Biochemist: What is the target, and where is the site?

Structural biologist: It is an acyl carrier protein from Paraburkholderia, and the site spans helices and adjoining loops. All structures, and every verdict on binding, are computed rather than measured.

Biochemist: The target sequence is MADASTVFEFIQNMIVEIKDLEPSEIQQETSIDELGLDSLDYVEIQVGVKREFGVALSPALFEKQIRTLGQLCTYIGTAAATQEA

The starting nanobody, numbered sequentially, is QVQLVESGGGLAKPGGSLRLSCVATGTSYEKFIRGWYRQAPGKDRELVAEIFSSGRTKYADSVKGRFTISRDDAKNAVYLQMSDLKSEDTAVYYCNILVWELGESPSELVLYWGQGTRVTVSS

Co-folded model of the target and the binder:
């Protein structure tokens, strides 16, 4: 079972490796749009999230409710807990 | 499934212009990101430009101010207007589209690539 902070550390590590950013540049309140992710980055993130947490990402969540990394990580943690049940 | 058909590549002189086009076909998907990558001989494929479903755009630093990405959703097309071409722009240019395939469970992002169109810029 993954809580939001565990999910955040995993996502932060992925983004650090993908974008060659410093961990301090990647915070809970960081806007996903401001990270400069391209289509290859999104595929890699999806693969990692699916492998680690069993969670699929939905376009509706990116367009309607999820704007920050903290929001994304909360969604992933909640979805992972539901699927493990 | 999605098929991508690129056109518009060719030979240009430095300072010249080319316009690449990419038309996507297929059904049962929702578009998220469309764009152009390029691969020069001996190098990794690199981002050139992308346009998101929201209309936001992203460009590689090396092409900012010279290249413009645009779209025509009625034609399911994305375009790359290349101006002020340089020899370092020589590469195979690949159209791509990142989609959410409808009807999949669980839903997931799928990336499709075109076959590539060659752009050569030489003096």
């Amino acid at each position: 079972m993954a809580d939001a902070s565990t999910v955040f550390e995993f996502i932060q590590n992925m983004i650090v490796e993908i974008k060659d950013l410093e961990p301090s540049e990647i915070q809970q309140e960081t806007s996903i749009d401001e990270l400069g992710l391209d289509s290859l980055d999104y595929v890699e993130i999806q693969v990692g999230v699916k492998r680690e947490f069993g969670v699929a990402l939905s376009p509706a969540l990116f367009e309607k409710q999820i704007r920050t990394l903290g929001q994304l990580c909360t969604y992933i943690g909640t979805a992972a807990a539901t699927q493990e049940a | 499934q999605v098929q991508l058909v690129e056109s518009g590549g060719g030979l240009a002189k430095p300072g010249g212009s080319l316009r690449l086009s990419c038309v996507a076909t297929g059904t049962s998907y929702e578009k998220f990101i469309r764009g152009w990558y390029r691969q020069a001989p001996g190098k990794d494929r690199e981002l050139v430009a992308e346009i998101f479903s929201s209309g936001r755009t992203k460009y590689a630093d090396s092409v900012k101010g010279r290249f413009t990405i645009s779209r025509d959703d009625a034609k399911n097309a994305v375009y790359l207007q290349m101006s002020d071409l340089k020899s370092e722009d020589t590469a195979v240019y690949y159209c791509n589209i990142l989609v959410w395939e409808l009807g999949e469970s669980p839903s997931e992002l799928v990336l499709y690539w075109g076959q590539g169109t060659r752009v050569t810029v030489s003096s």

Which target residues line the site?

Structural biologist: They include acidic D33, D38 and E63, polar S39 and Q46, and the hydrophobic side chains of L40, Y42, P59 and F62.

Biochemist: Take the nanobody's K58→I/E108→L. K58, in CDR2, touches target G36, L37 and D38 near the like-charged K19; E108, in CDR3, grazes target Q46. Characterise the predicted effect.

Structural biologist: Predicted binding improves, making this the baseline. I58 contacts only D38, and L108 still grazes Q46. Relieving repulsion from K19 may help, though neither substitution is tested alone.

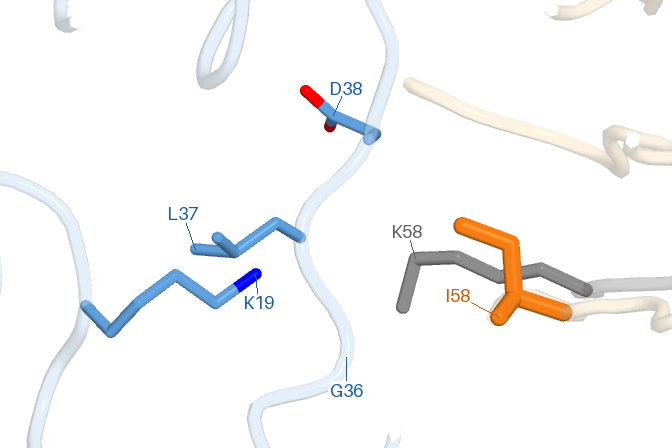
K58→I beside target K19, G36, L37 and D38, with the old side chain gray, the new one orange and target residues blue. Dashes in these pictures mark polar contacts in a single prediction; the text counts only contacts that most of the models share.

Biochemist: How would L98→S/S107→G change the interaction? These CDR3 residues rest on target S39 and P59, respectively.

Structural biologist: It would weaken it greatly, with no reliable pose predicted. Both substitutions trim side chains, possibly leaving gaps.

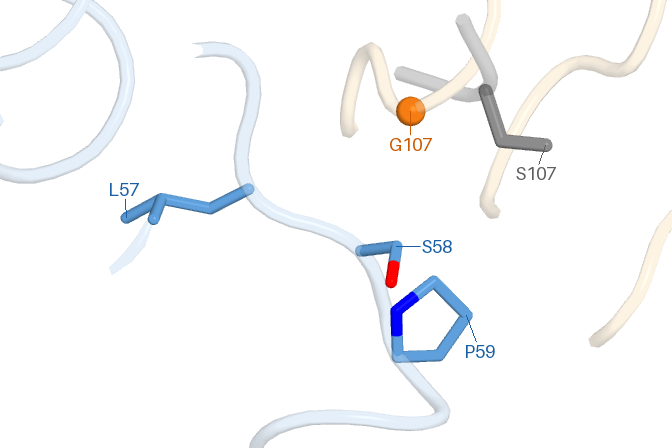
S107→G near target L57, S58 and P59.

Biochemist: Rate E50→K/F52→M/L109→Q. In CDR2, E50 hydrogen-bonds to target S39 near D38, and F52 contacts Y42. L109, in CDR3, holds target Q46 through packing and a backbone hydrogen bond.

Structural biologist: It hurts badly in the prediction, leaving no dependable pose. Lysine might suit acidic D38, but cannot accept hydrogen bonds as glutamate does.

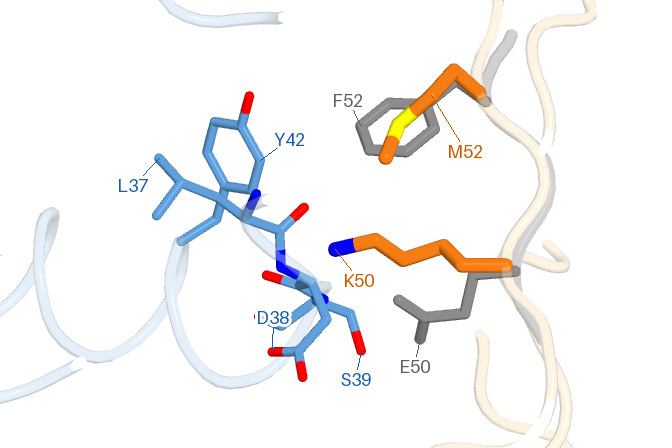
E50→K/F52→M overlaid on the baseline pose, with target D38, S39 and Y42.

Biochemist: What affinity change is expected for F32→K/S107→V? F32, in CDR1, lies against target Y42, F62 and E63, and S107 against P59.

Structural biologist: A large predicted decrease, with no settled pose. Lysine probably replaces a ring poorly on this aromatic patch.

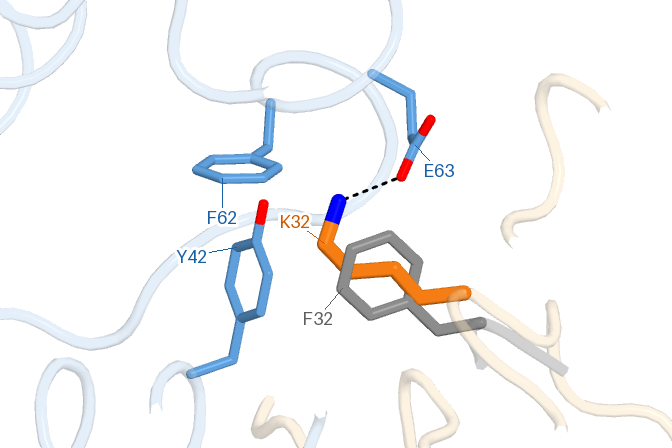
F32→K beside target Y42, F62 and E63.

Biochemist: Is the binder improved by E50→R/F52→Y, again at the contacts with target S39 and Y42?

Structural biologist: It appears not; predicted binding worsens sharply and the pose is uncertain. Arginine is another poor acceptor for S39, though the tyrosine may contribute.

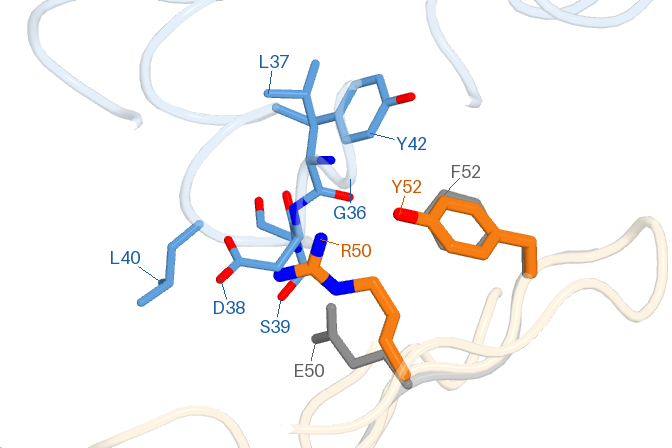
E50→R/F52→Y overlaid on the baseline pose, with target D38, S39 and Y42.

Biochemist: Does F32→N/E50→D/L98→I improve binding? F32 covers the target's aromatic patch; the other two meet its S39.

Structural biologist: No, predicted binding is far worse, without a credible pose. Aspartate keeps the charge but may fall short of S39, and a ring is lost too.

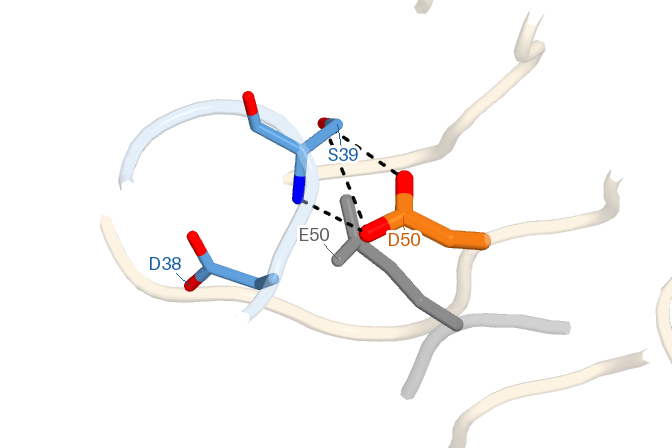
E50→D beside target D38 and S39.

Biochemist: Characterise F32→Y/I33→L/L108→I. F32 sits on that patch, its neighbour I33 touches target S39 and Y42, and L108 brushes Q46.

Structural biologist: Predicted binding suffers severely, and no clear pose emerges. These are conservative changes, so exact shape may matter, but the culprit is unknown.

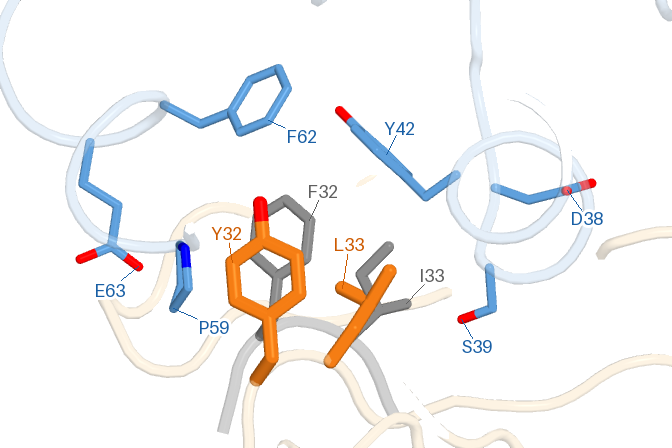
I33→L/F32→Y near target S39, Y42, F62 and E63.

Biochemist: How would E30→A/R56→N/I58→N change things? E30, in CDR1, skims target P59; R56, in CDR2, forms a salt bridge with target D33; I58 contacts D38.

Structural biologist: Modelled binding would be much weaker, with no trustworthy pose. Asparagine cannot keep the salt bridge, one plausible cause.

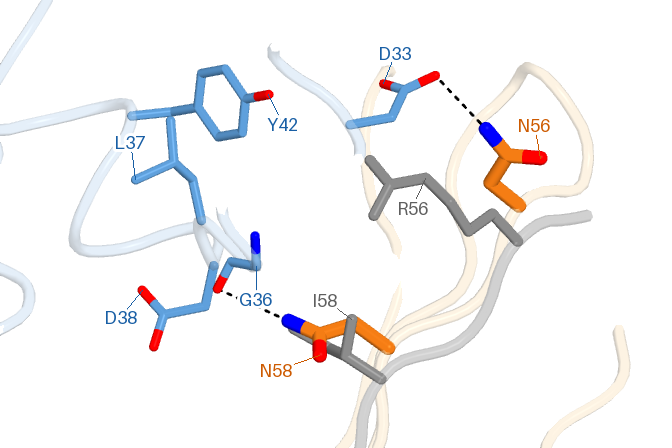
R56→N/I58→N near target D33 and D38.

Biochemist: Rate R56→H/L109→F, whose original residues engage target D33 and Q46.

Structural biologist: It hurts predicted binding. F109 keeps Q46 and spreads across target Y42, L57, S58, P59 and F62, while H56 touches D33 without a salt bridge. The extra packing may not repay that loss.

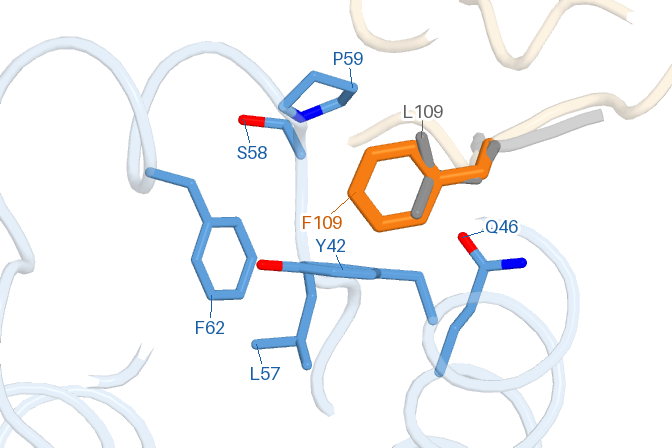
L109→F among target Y42, Q46, P59 and F62.

Biochemist: What is expected of E30→L/F32→W? E30 skims target P59, and F32 covers Y42, F62 and E63.

Structural biologist: An increase in predicted affinity, so this becomes the baseline. Both new residues pack against P59. W32 keeps the old contacts and hydrogen-bonds to target E63, as does the nanobody's S54. Tryptophan plausibly suits a hydrophobic patch with an acidic edge, though leucine may share the credit.

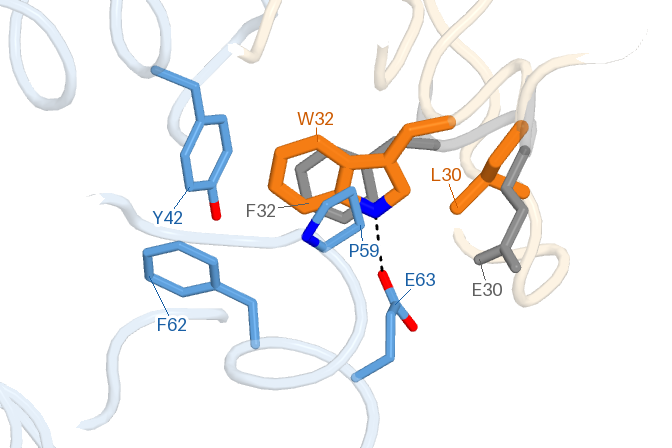
F32→W/E30→L beside target Y42, P59, F62 and E63.

Biochemist: Is the binder improved by F52→V/R56→S/L109→A? F52 meets target Y42, R56 pairs with D33, and L109 now touches Q46 and P59.

Structural biologist: It appears not; predicted binding falls steeply. V52 and S56 make no lasting contact, and A109 retains only its backbone bond to Q46. The smaller side chains apparently cannot reach.

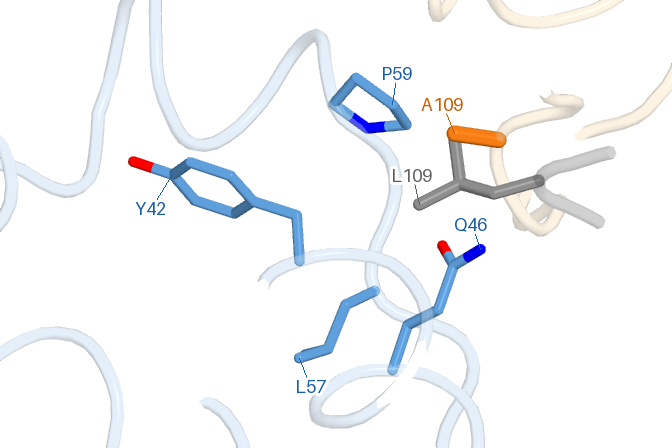
L109→A near target Y42, Q46 and P59.

Biochemist: Does W32→A/L108→E/L109→E improve binding? W32 spans the target's aromatic patch, L108 brushes its Q46, and L109 contacts Q46 and P59.

Structural biologist: No, predicted binding is much worse, with no convincing pose. Losing the ring and adding charge beside a hydrophobic surface could both cost.

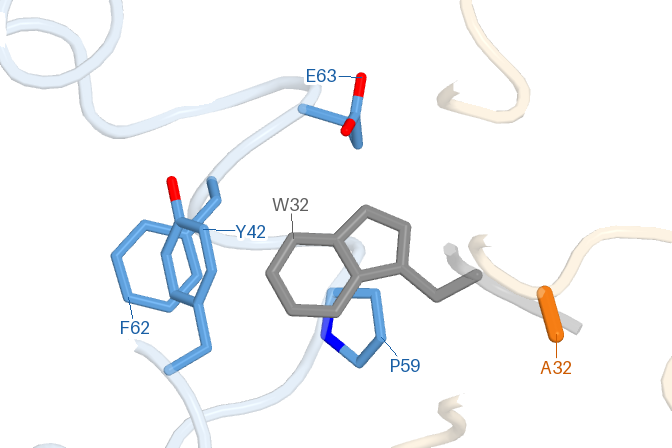
W32→A overlaid on the baseline pose, with target Y42, P59, F62 and E63.

Biochemist: Characterise W32→A/W100→L/S105→G. Besides W32's patch contacts, W100 in CDR3 lies along target L57, S58 and P59; S105 has no steady partner.

Structural biologist: Predicted binding suffers heavily. The nanobody docks differently, with A32 grazing target L40 and L100 on D38. The tryptophans may help fix its orientation.

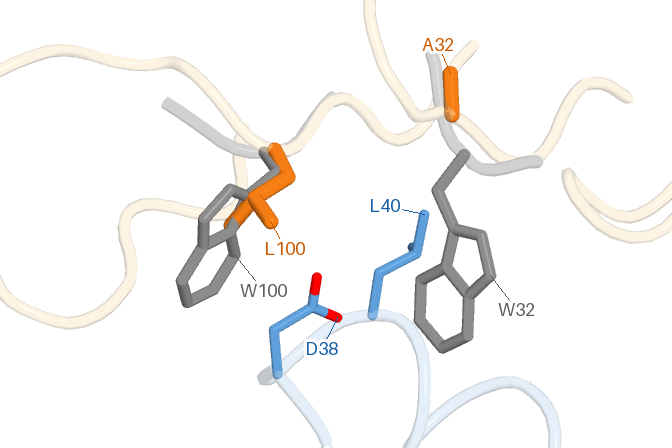
W100→L/W32→A near target D38 and L40, with the old binder overlaid on the new pose.

Biochemist: How would S54→R/I58→D change the interaction? In CDR2, S54 hydrogen-bonds to target E63, and I58 contacts D38.

Structural biologist: It would weaken it drastically in the model, leaving the pose unresolved. Aspartate may repel D38, and arginine may be too bulky.

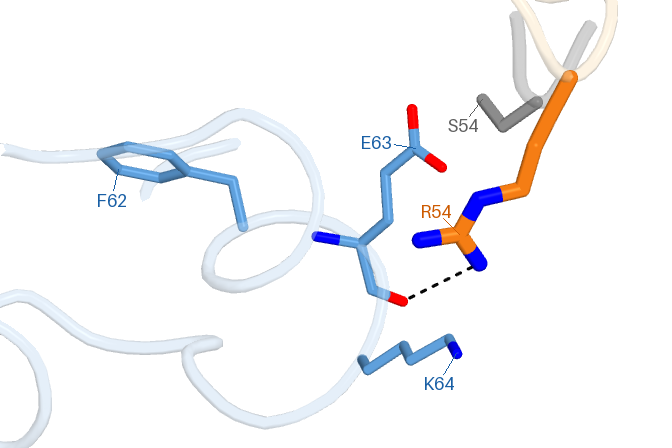
S54→R near target F62, E63 and K64.

Biochemist: Rate F52→W/S107→A/L108→F. F52 rests on target Y42, S107 now lacks a steady contact, and L108 brushes Q46.

Structural biologist: It hurts predicted binding greatly. All three new residues only graze the target, and the nanobody's Y37 and S54 lose hydrogen bonds to target S39 and E63. The larger ring may fit poorly against Y42.

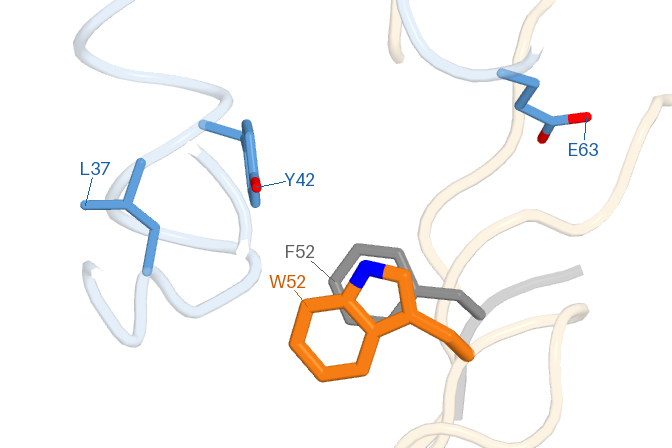
F52→W near target L37, Y42 and E63.

Biochemist: What is expected of E50→Y/S107→L? E50 bonds to the side chain and backbone of target S39, while S107 is free.

Structural biologist: A large decrease in predicted affinity, with no firm pose. Tyrosine probably cannot reproduce glutamate's bonding geometry.

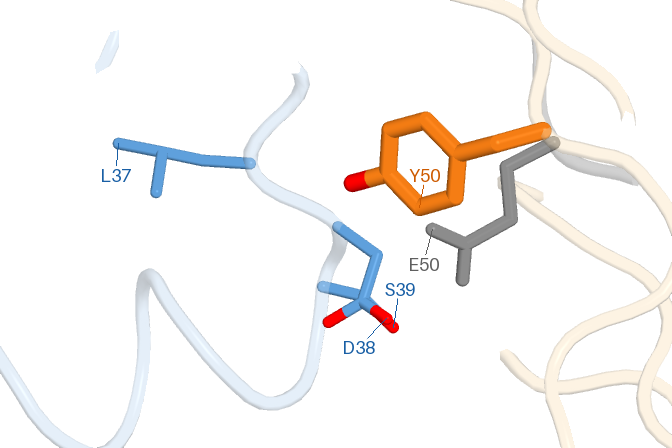
E50→Y overlaid on the baseline pose, with target L37, D38 and S39.

Biochemist: Is the binder improved by S107→G/L111→R? S107 is free, and L111, in CDR3, contacts target L40.

Structural biologist: It appears not; predicted binding plunges and no pose is secure. Arginine puts charge against a leucine, and glycine may loosen the loop.

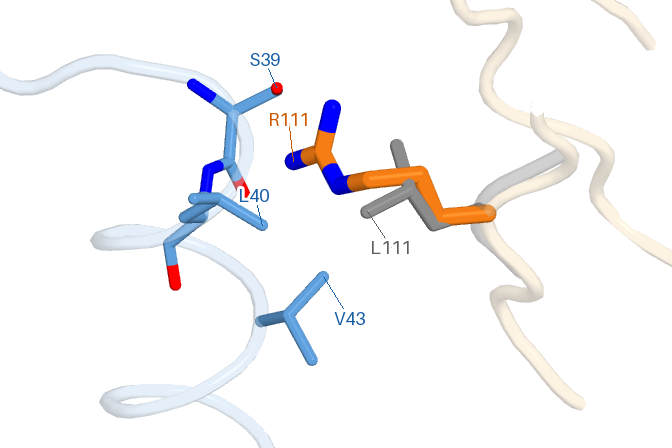
L111→R overlaid on the baseline pose, with target S39, L40 and V43.

Biochemist: Does N96→S/P106→S/S107→K improve binding? In CDR3, N96 hydrogen-bonds to target S39, P106 grazes K50, and S107 is free.

Structural biologist: Yes, according to the prediction, and this becomes the baseline. S96 loses its contact, S106 and K107 just brush target K50 and A56, and the nanobody's Y37 loses its hydrogen bonds to D38 and S39. L111 gains S39, but the contacts do not explain the improvement.

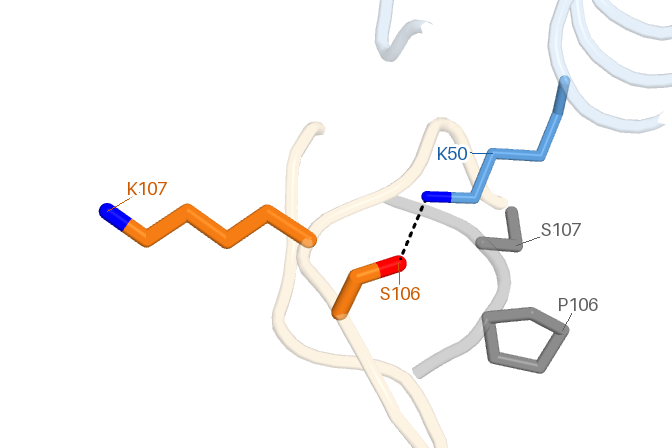
S107→K/P106→S near target K50, with the old binder overlaid on the new pose.

Biochemist: Characterise E50→H/S53→T. E50 contacts target D38 and bonds to S39; S53, in CDR2, has no steady partner.

Structural biologist: Predicted binding suffers greatly. H50 still bonds to S39's side chain but not its backbone, T53 grazes target E63, and F52 leaves target Y42. The missing backbone bond may matter.

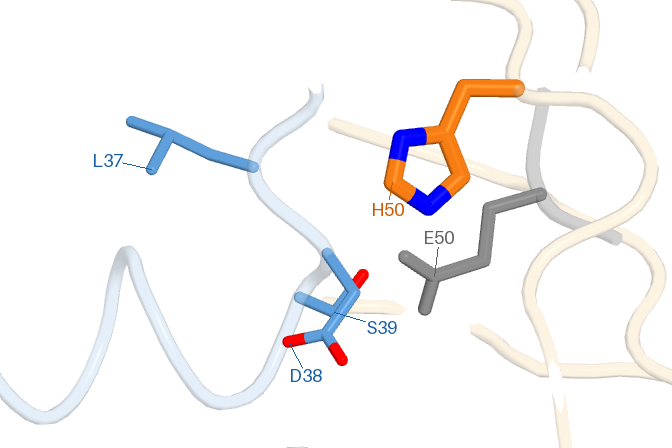
E50→H beside target L37, D38 and S39.

Biochemist: Which mutant is best overall?

Structural biologist: The one carrying E30→L/F32→W/K58→I/N96→S/P106→S/S107→K/E108→L. It is predicted to bind far better than the start, with moderate confidence in its interface.

Its sequence is QVQLVESGGGLAKPGGSLRLSCVATGTSYLKWIRGWYRQAPGKDRELVAEIFSSGRTIYADSVKGRFTISRDDAKNAVYLQMSDLKSEDTAVYYCSILVWELGESSKLLVLYWGQGTRVTVSS

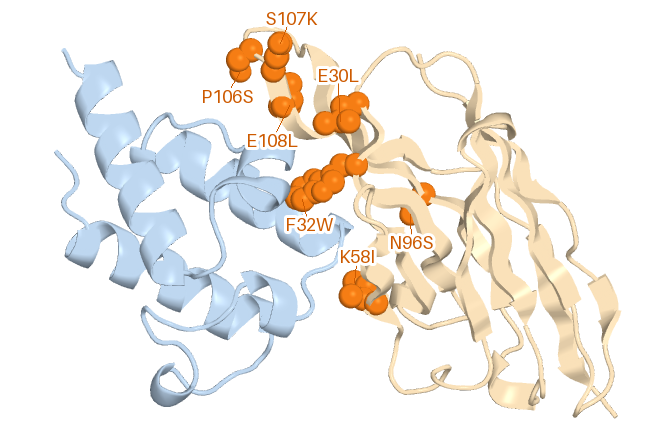
The final complex, with the target pale blue, the binder pale orange and side chains differing from the start as orange spheres.

Biochemist: What does this target want from a binder?

Structural biologist: The predictions favor hydrophobic cover for the target's Y42, P59 and F62, supplied by the nanobody's L30, W32, I33, F52, W100 and L109, with W32 and S54 bonding to target E63. They favor glutamate at nanobody position 50 for target S39, arginine at 56 for D33, isoleucine at 58 beside D38, and leucines at 98 and 111 around S39 and L40.

They disfavor replacing E50 or R56, shrinking the aromatic residues, and putting charge on hydrophobic contacts. Because every mutant combines substitutions, each preference remains an inference.